Interviewer: The target is glutathione S-transferase from Pseudomonadota: MILHDLSAGMHPRRVRIFMAEKGISIERREVDAAGGANALPDFLRLNPLGKLPVLELDDGSAIAESLAICRYLEALHPQPPLMGQTPQGSAHIEMWTLRMDHELSQPIALAFVHSSDFYRGRVEQVPEVAGWARNRALQTMAWLDGELAERSHIAGDDYTLADIVAQCACVLGKAVGLRIPPEMTNLSRWFAQVSARPTARA

The starting minibinder is: GMTLEELIEELEDVAQFFPPKFLEILEEFKKALNNPEAARAILKELQKYINTSDLYGKQKEEIDELLEKMAKIVGLKPEELKKQ

Modelled complex:
């Protein structure tokens, strides 16, 4: 298998951390997204949306979407469990993973698209959209700070894919000057804890 | 205050989407930490890269602040860093 990767990307980083937590190694192939390689026909055959990451299987088929890739890898390597082991536990972790993806990752990514120098000249950037997206992200952070008053991790007492998704989002936030406000002490404690894991820099 | 290692990690996070050349220079800085003269020279190279880039606003301000904090730890005067 080959992981088509973008080292700076938030979504590919989810897969790298997931693999590191599982102790698995897959050949990584860096895609020159800045040079437009992800828009070329050879890449679009793997993912017609032109997005990274993509896991290419040995038969030439591909799995796109970081969370789908993680689900595939969880099935192949169930230990340590990052996505639950019972129907209820797995649904609970997926609920929190999707909440982190939709309510935290997406606003921060939107703020990045509309404010970063990386996208200048590549998209029509709208500063008011970036501002709105930053405020949505801050609202989610305030909510998460309250949730983390009573538990150590996003979905409960255990480190899961939900923590990986949330931590990757917070790290992307740094690239657009969006940091966890210091008064959000529970979220700050959580972020320090999950970022201290040896796998956090995969 | 933050350790040098923590400052390097913060710089990597803030500069996630920089051209590979910047991150390569940062890796050389990390390898040179046992040689203060080399570390100071490479830190000047990082600041020169930032100053000749198209960066502006809050992102540049955060990177300038991180580089200044790193300079203090490795014994480089802020005025030497600002000469770029």
């Amino acid at each position: 298998m080959i992981l088509h990767d973008l080292s700076a990307g938030m979504h590919p980083r989810r897969v790298r951390i997931f693999m590191a937590e599982k102790g698995i190694s897959i050949e990584r192939r860096e895609v020159d997204a800045a040079g437009g390689a992800n828009a070329l026909p050879d890449f679009l055959r793997l993912n017609p949306l032109g997005k990274l990451p993509v896991l290419e299987l040995d038969d030439g088929s591909a799995i796109a979407e970081s969370l789908a890739i993680c689900r595939y890898l969880e099935a192949l390597h169930p230990q340590p469990p990052l996505m639950g082991q019972t129907p209820q536990g797995s649904a609970h972790i997926e609920m929190w993973t999707l909440r982190m993806d939709h309510e935290l990752s997406q606003p921060i990514a939107l703020a990045f698209v509309h404010s970063s120098d990386f996208y200048r000249g590549r998209v029509e950037q709208v500063p008011e959209v970036a501002g709105w997206a930053r405020n949505r992200a801050l609202q989610t952070m305030a909510w998460l700070d309250g949730e983390l008053a009573e538990r150590s991790h996003i979905a409960g007492d255990d480190y899961t894919l939900a923590d990986i998704v949330a931590q990757c989002a917070c790290v992307l936030g740094k690239a657009v000057g969006l940091r966890i406000p210091p008064e959000m002490t529970n979220l700050s404690r959580w972020f320090a804890q999950v970022s201290a894991r040896p796998t956090a820099r995969a | 205050g933050m350790t040098l290692e923590e400052l390097i990690e913060e710089l990597e996070d803030v500069a996630q989407f920089f051209p590979p050349k910047f991150l390569e220079i940062l890796e050389e800085f990390k390898k040179a930490l046992n040689n203060p003269e080399a570390a100071r020279a490479i830190l000047k190279e990082l600041q020169k890269y930032i100053n000749t880039s198209d960066l502006y606003g809050k992102q540049k301000e955060e990177i300038d602040e991180l580089l200044e904090k790193m300079a203090k730890i490795v014994g480089l005067k802020p005025e030497e860093l600002k000469k770029q």

All effects on binding discussed here, and all structures, are computed predictions, not measurements.

How does the first trial, p.Pro19Asp + p.Tyr56Lys in the binder's loops, fare?

Designer: It ranks better and becomes the incumbent. Tyr56 lies against the target's Arg120 and hydrogen-bonds to it, whereas Lys56 only grazes target Asp117 and Arg120. Binder Gln59 also loses a hydrogen bond, and neither residue at 19 makes lasting contact. The contacts don't explain the gain.

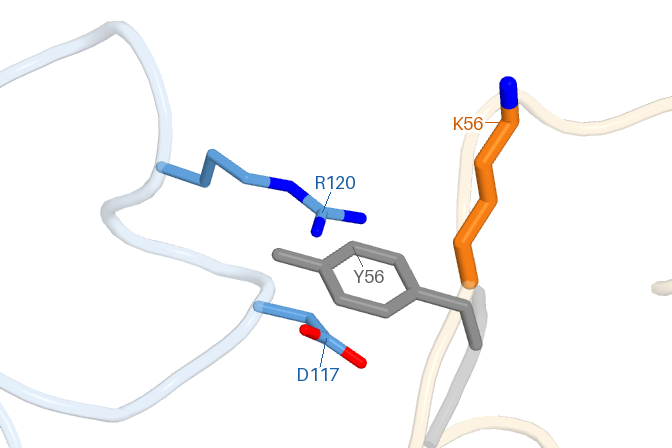
The p.Tyr56Lys mutation, with the old side chain gray, the new one orange, and target Asp117 and Arg120 blue. Here and below, any dashes link polar atoms that lie close in one sampled model; only those that persist from model to model count as bonds in the text.

Interviewer: What about p.Glu9Ala + p.Lys56Tyr?

Designer: That ranks worse. Tyr56 recovers its hydrogen bond to target Arg120, but in helix 1, Ala9 hardly reaches target Arg201, which the glutamate leans on. Either mutation could be responsible.

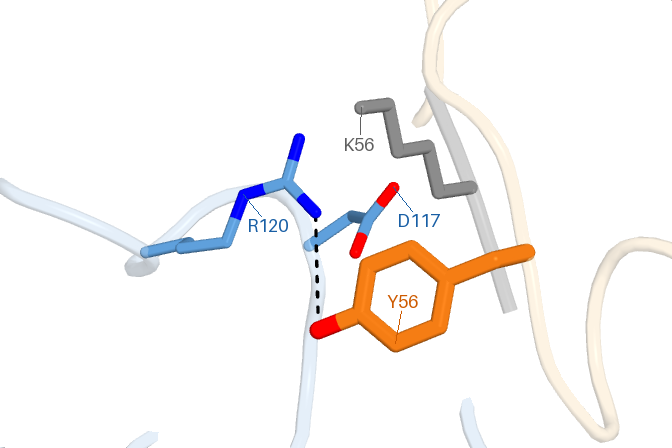
The p.Lys56Tyr mutation beside target Asp117 and Arg120.

Interviewer: And p.Glu9Tyr?

Designer: It is computed to be favorable and is kept. Both side chains rest against target Arg201, but an aromatic ring may offer the arginine's flat guanidinium group a broader surface.

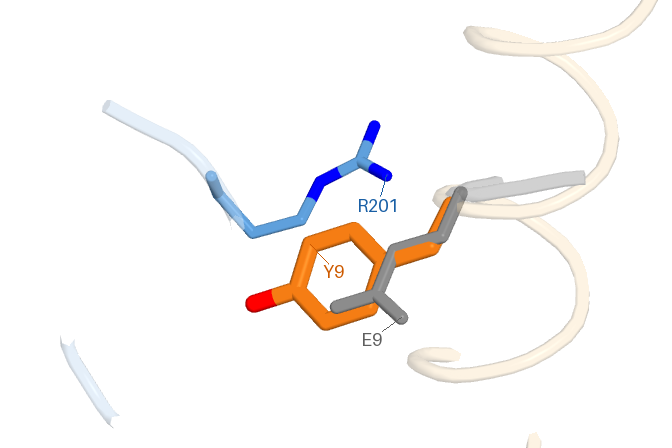
The p.Glu9Tyr mutation beside target Arg201.

Interviewer: What does p.Gln16Met do, in the loop after helix 1?

Designer: It ranks worse, so glutamine stays. Gln16 hydrogen-bonds to the backbone of target Gly9. Methionine trades that for nonpolar contact with target Ala8, Val171 and Leu172, which apparently cannot replace a directional bond.

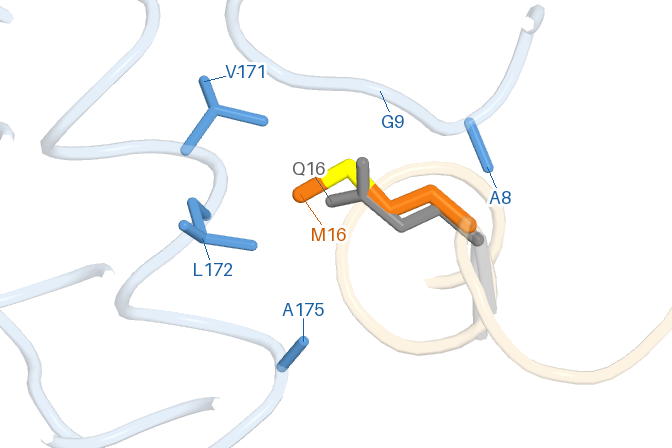
The p.Gln16Met mutation among target Ala8, Gly9, Val171, Leu172 and Ala175.

Interviewer: How about p.Glu10Asp + p.Leu55Tyr + p.Gln59Glu?

Designer: The combination ranks better, and all three carry forward. Asp10 in helix 1 preserves the salt bridges to target Lys174 and Arg179, and loop residue Tyr55 touches target Asp117 as leucine does. In helix 4, Gln59 only skims target Ala175 and Val176, while Glu59 settles against Ser116, Asp117 and Ala175 and hydrogen-bonds to the backbone of Asp117 and Phe118. Backbone amides suit a carboxylate, perhaps offsetting Asp117's nearby negative charge. Binder Val14, Gln16 and Gly57 gain contacts too, and no single mutation can take the credit.

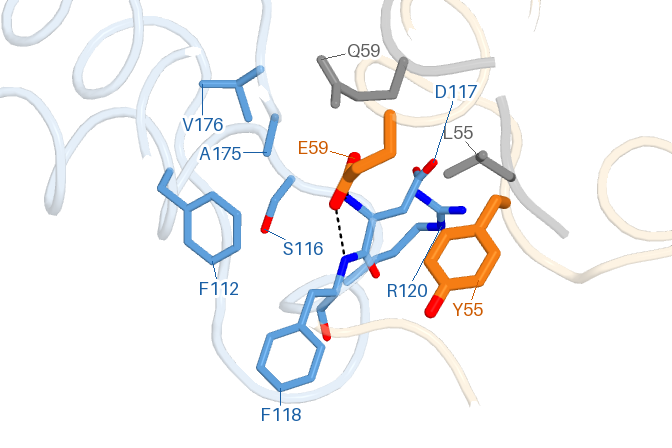
The p.Leu55Tyr + p.Gln59Glu mutations near target Ser116, Asp117, Phe118 and Ala175.

Interviewer: What happens with p.Gln16Leu + p.Lys60Asn?

Designer: It is computed to be strongly unfavorable. Leu16 meets target Arg13 in place of Ala8 and Gly9, and its side chain cannot hydrogen-bond. Binder Phe17 shifts from target Gly9 and Phe118 toward Val171 and Ala175. In helix 4, Asn60 brushes target Asp117, where lysine has no stable contact. The disturbed loop is a plausible cause, though not an isolated one.

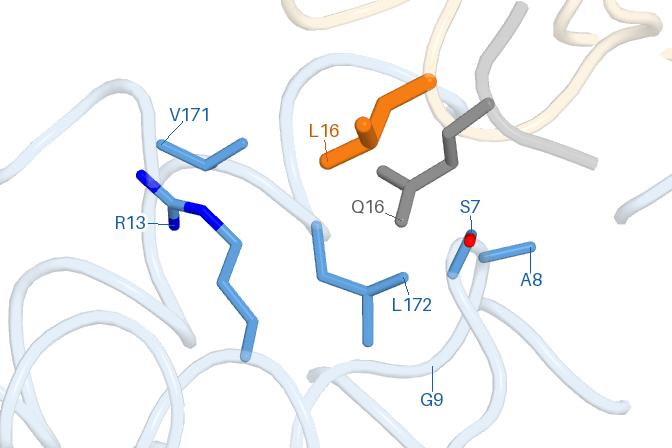
The p.Gln16Leu mutation near target Ala8, Gly9 and Arg13.

Interviewer: And p.Glu62Trp, in helix 4?

Designer: This ranks far worse. Glu62 sits against target Gly177 and forms a salt bridge with Arg179. With tryptophan, the binder cannot be placed reliably, possibly because of lost charge, added bulk or both.

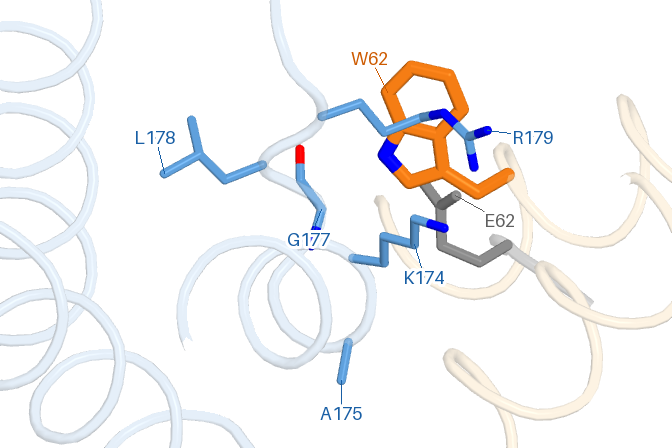
The p.Glu62Trp mutation near target Lys174, Gly177 and Arg179.

Interviewer: What does the reversion p.Tyr9Glu give?

Designer: A design that ranks worse, so tyrosine remains. Glu9 fails to hold the contact with target Arg201, and binder Gln16 and Phe17 let go of target Gly9. New interactions, including a salt bridge from binder Asp54 to target Arg120, apparently don't compensate.

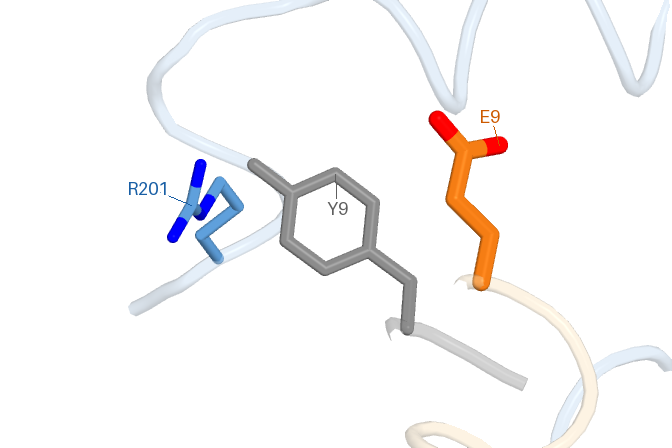
The p.Tyr9Glu mutation beside target Arg201.

Interviewer: And the reversion p.Asp19Pro?

Designer: It ranks better and gives the new incumbent. Neither residue steadily touches the target, so contacts offer no explanation. Proline may stiffen the loop carrying Gln16 and Phe17. This also hints that Lys56 accounts for the first trial's gain, although the surrounding sequence now differs.

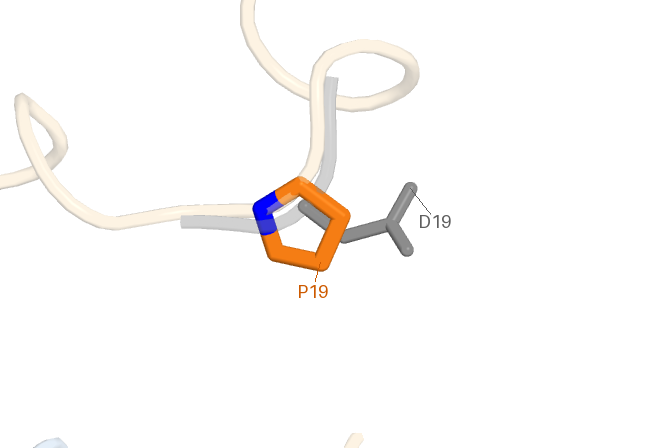
The p.Asp19Pro mutation, with no target residue close enough to draw.

Interviewer: How does p.Gln16Phe + p.Glu59Arg compare?

Designer: It ranks far worse, and no dependable binding arrangement emerges. Both original side chains hydrogen-bond to the target's backbone. Phenylalanine cannot do so, and arginine donates hydrogen bonds where glutamate accepts them, so either could be at fault.

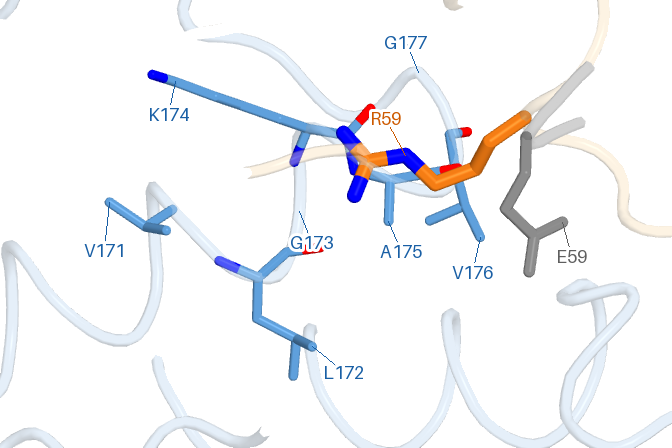
The p.Glu59Arg mutation, overlaid on the incumbent's pose, near target Lys174, Ala175 and Val176.

Interviewer: What about p.Asp10Leu?

Designer: The mutation is computed to be highly unfavorable, and the binder's position becomes uncertain. Leucine cannot form aspartate's salt bridges to target Lys174 and Arg179. Glutamate forms them too, so charge probably matters more here than length.

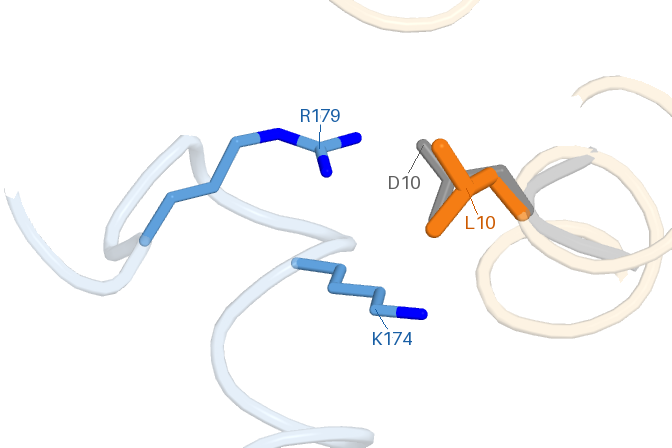
The p.Asp10Leu mutation, overlaid on the incumbent's pose, beside target Lys174 and Arg179.

Interviewer: And p.Glu12Lys, also in helix 1?

Designer: It ranks worse. Glu12 pairs with target Arg201, while lysine finds no regular partner, as one might expect of a positive charge near arginine. Binder Lys58 picks up contact with target Ser115, seemingly too little to make up the loss.

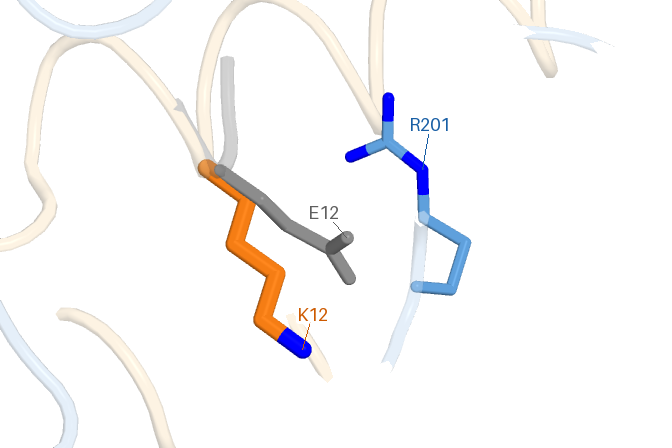
The p.Glu12Lys mutation beside target Arg201.

Interviewer: What comes of p.Glu59Leu?

Designer: That trial ranks far worse. Leucine still touches target Ala175 but gives up Ser116 and the backbone hydrogen bonds to Asp117 and Phe118. Binder Gln16 and Phe17 also lose target Gly9. Those bonds seem to be worth more than relief from the repulsion with Asp117.

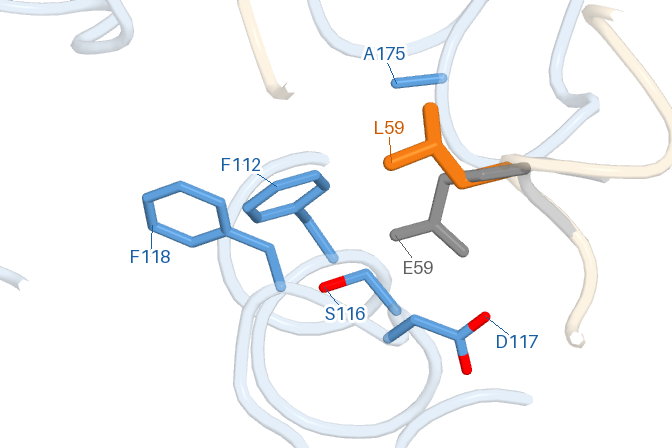
The p.Glu59Leu mutation among target Phe112, Ser116, Asp117, Phe118 and Ala175.

Interviewer: How about p.Asp13Asn, in helix 1?

Designer: It is computed to be very unfavorable. Asp13 forms salt bridges with target Lys174 and Arg201 and rests on Val171. Asparagine retains only Val171. Binder Tyr9 gains hydrogen bonds, but Val14 loses target Lys174, and the adjoining loop loses target Gly9. Since asparagine is nearly the same shape, the missing charge is the likely cause.

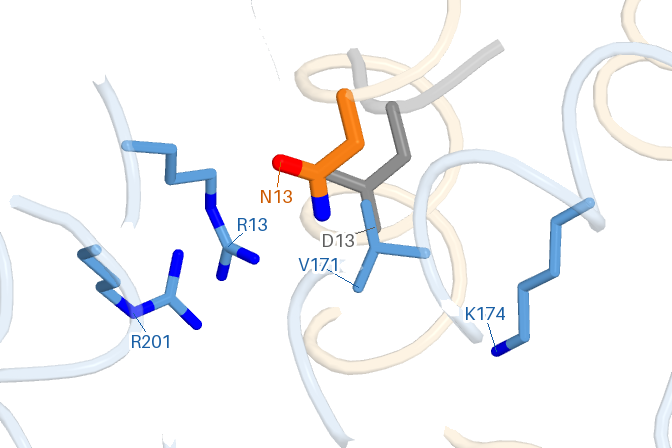
The p.Asp13Asn mutation among target Arg13, Val171, Lys174 and Arg201.

Interviewer: And p.Gln16Lys + p.Gly57Glu + p.Lys58Asp?

Designer: Together they rank far worse, with no trustworthy model of the complex. In the incumbent, Gln16 bonds to target Gly9, the loop backbone at Gly57 bonds to target Asp117, and Lys58 in helix 4 lies against target Val176. Extra acids near Asp117 may be repelled, but the three effects cannot be separated.

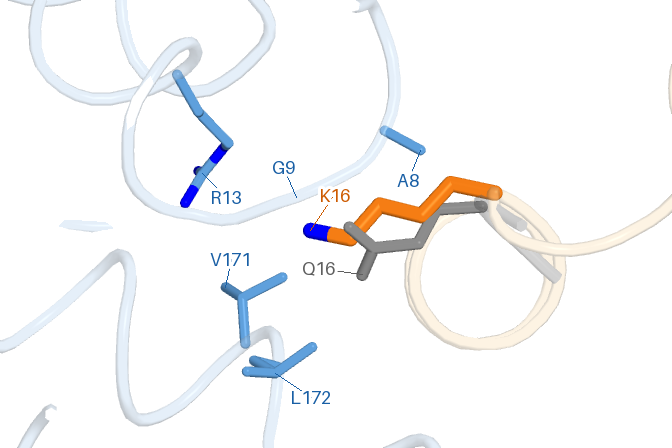
The p.Gln16Lys mutation, overlaid on the incumbent's pose, near target Ala8, Gly9 and Arg13.

Interviewer: What does p.Glu12Val do?

Designer: Valine ranks worse. The salt bridge to target Arg201 gives way to a glancing touch. With both a neutral and a positive replacement falling behind, the acid itself appears useful.

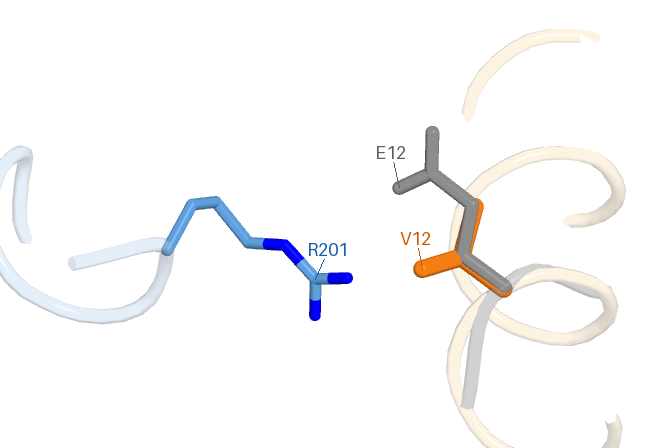
The p.Glu12Val mutation beside target Arg201.

Interviewer: And p.Tyr9Glu, now with Pro19 in place?

Designer: This time it ranks far worse. Tyr9 lies against target Arg201 and hydrogen-bonds to it through the binder's backbone, whereas Glu9 scarcely reaches it. Binder Gln16 again loses target Ala8 and Gly9, and Phe17 loses Gly9, suggesting that tyrosine helps seat that loop.

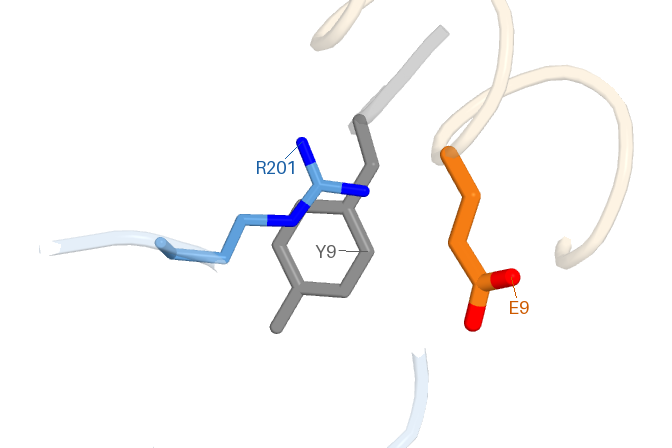
The p.Tyr9Glu mutation with target Arg201.

Interviewer: Which design is best overall?

Designer: The incumbent from the ninth trial, which ranks far better than the start and has a confidently predicted interface. It carries p.Glu9Tyr + p.Glu10Asp + p.Leu55Tyr + p.Tyr56Lys + p.Gln59Glu.

Its sequence is: GMTLEELIYDLEDVAQFFPPKFLEILEEFKKALNNPEAARAILKELQKYINTSDYKGKEKEEIDELLEKMAKIVGLKPEELKKQ

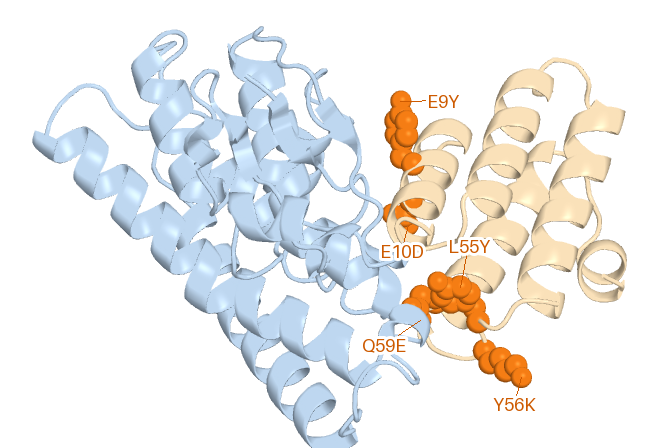
The final complex, with the target pale blue, the binder pale orange, and side chains that differ from the start as orange spheres.

Interviewer: What does this target want from a binder?

Designer: The predictions favor acids at binder positions 10, 12, 13 and 62, facing the target's basic Lys174, Arg179 and Arg201, with tyrosine at 9 against Arg201. They also favor side chains that hydrogen-bond to the target's backbone: glutamine at 16 for Gly9, and glutamate at 59 for Asp117 and Phe118. Proline is preferred to aspartate at 19, despite making no lasting contact.

In the model, binder Phe17 supplies nonpolar contact with target Phe112, Phe118 and Leu172, though no trial varies it. The binder's loop from 54 to 57 holds target Asp117 and Arg120 largely through its own backbone.

For predicted binding, avoid neutralizing or reversing those acids, returning position 9 to glutamate, or exchanging the hydrogen bonds at 16 and 59 for hydrophobic bulk.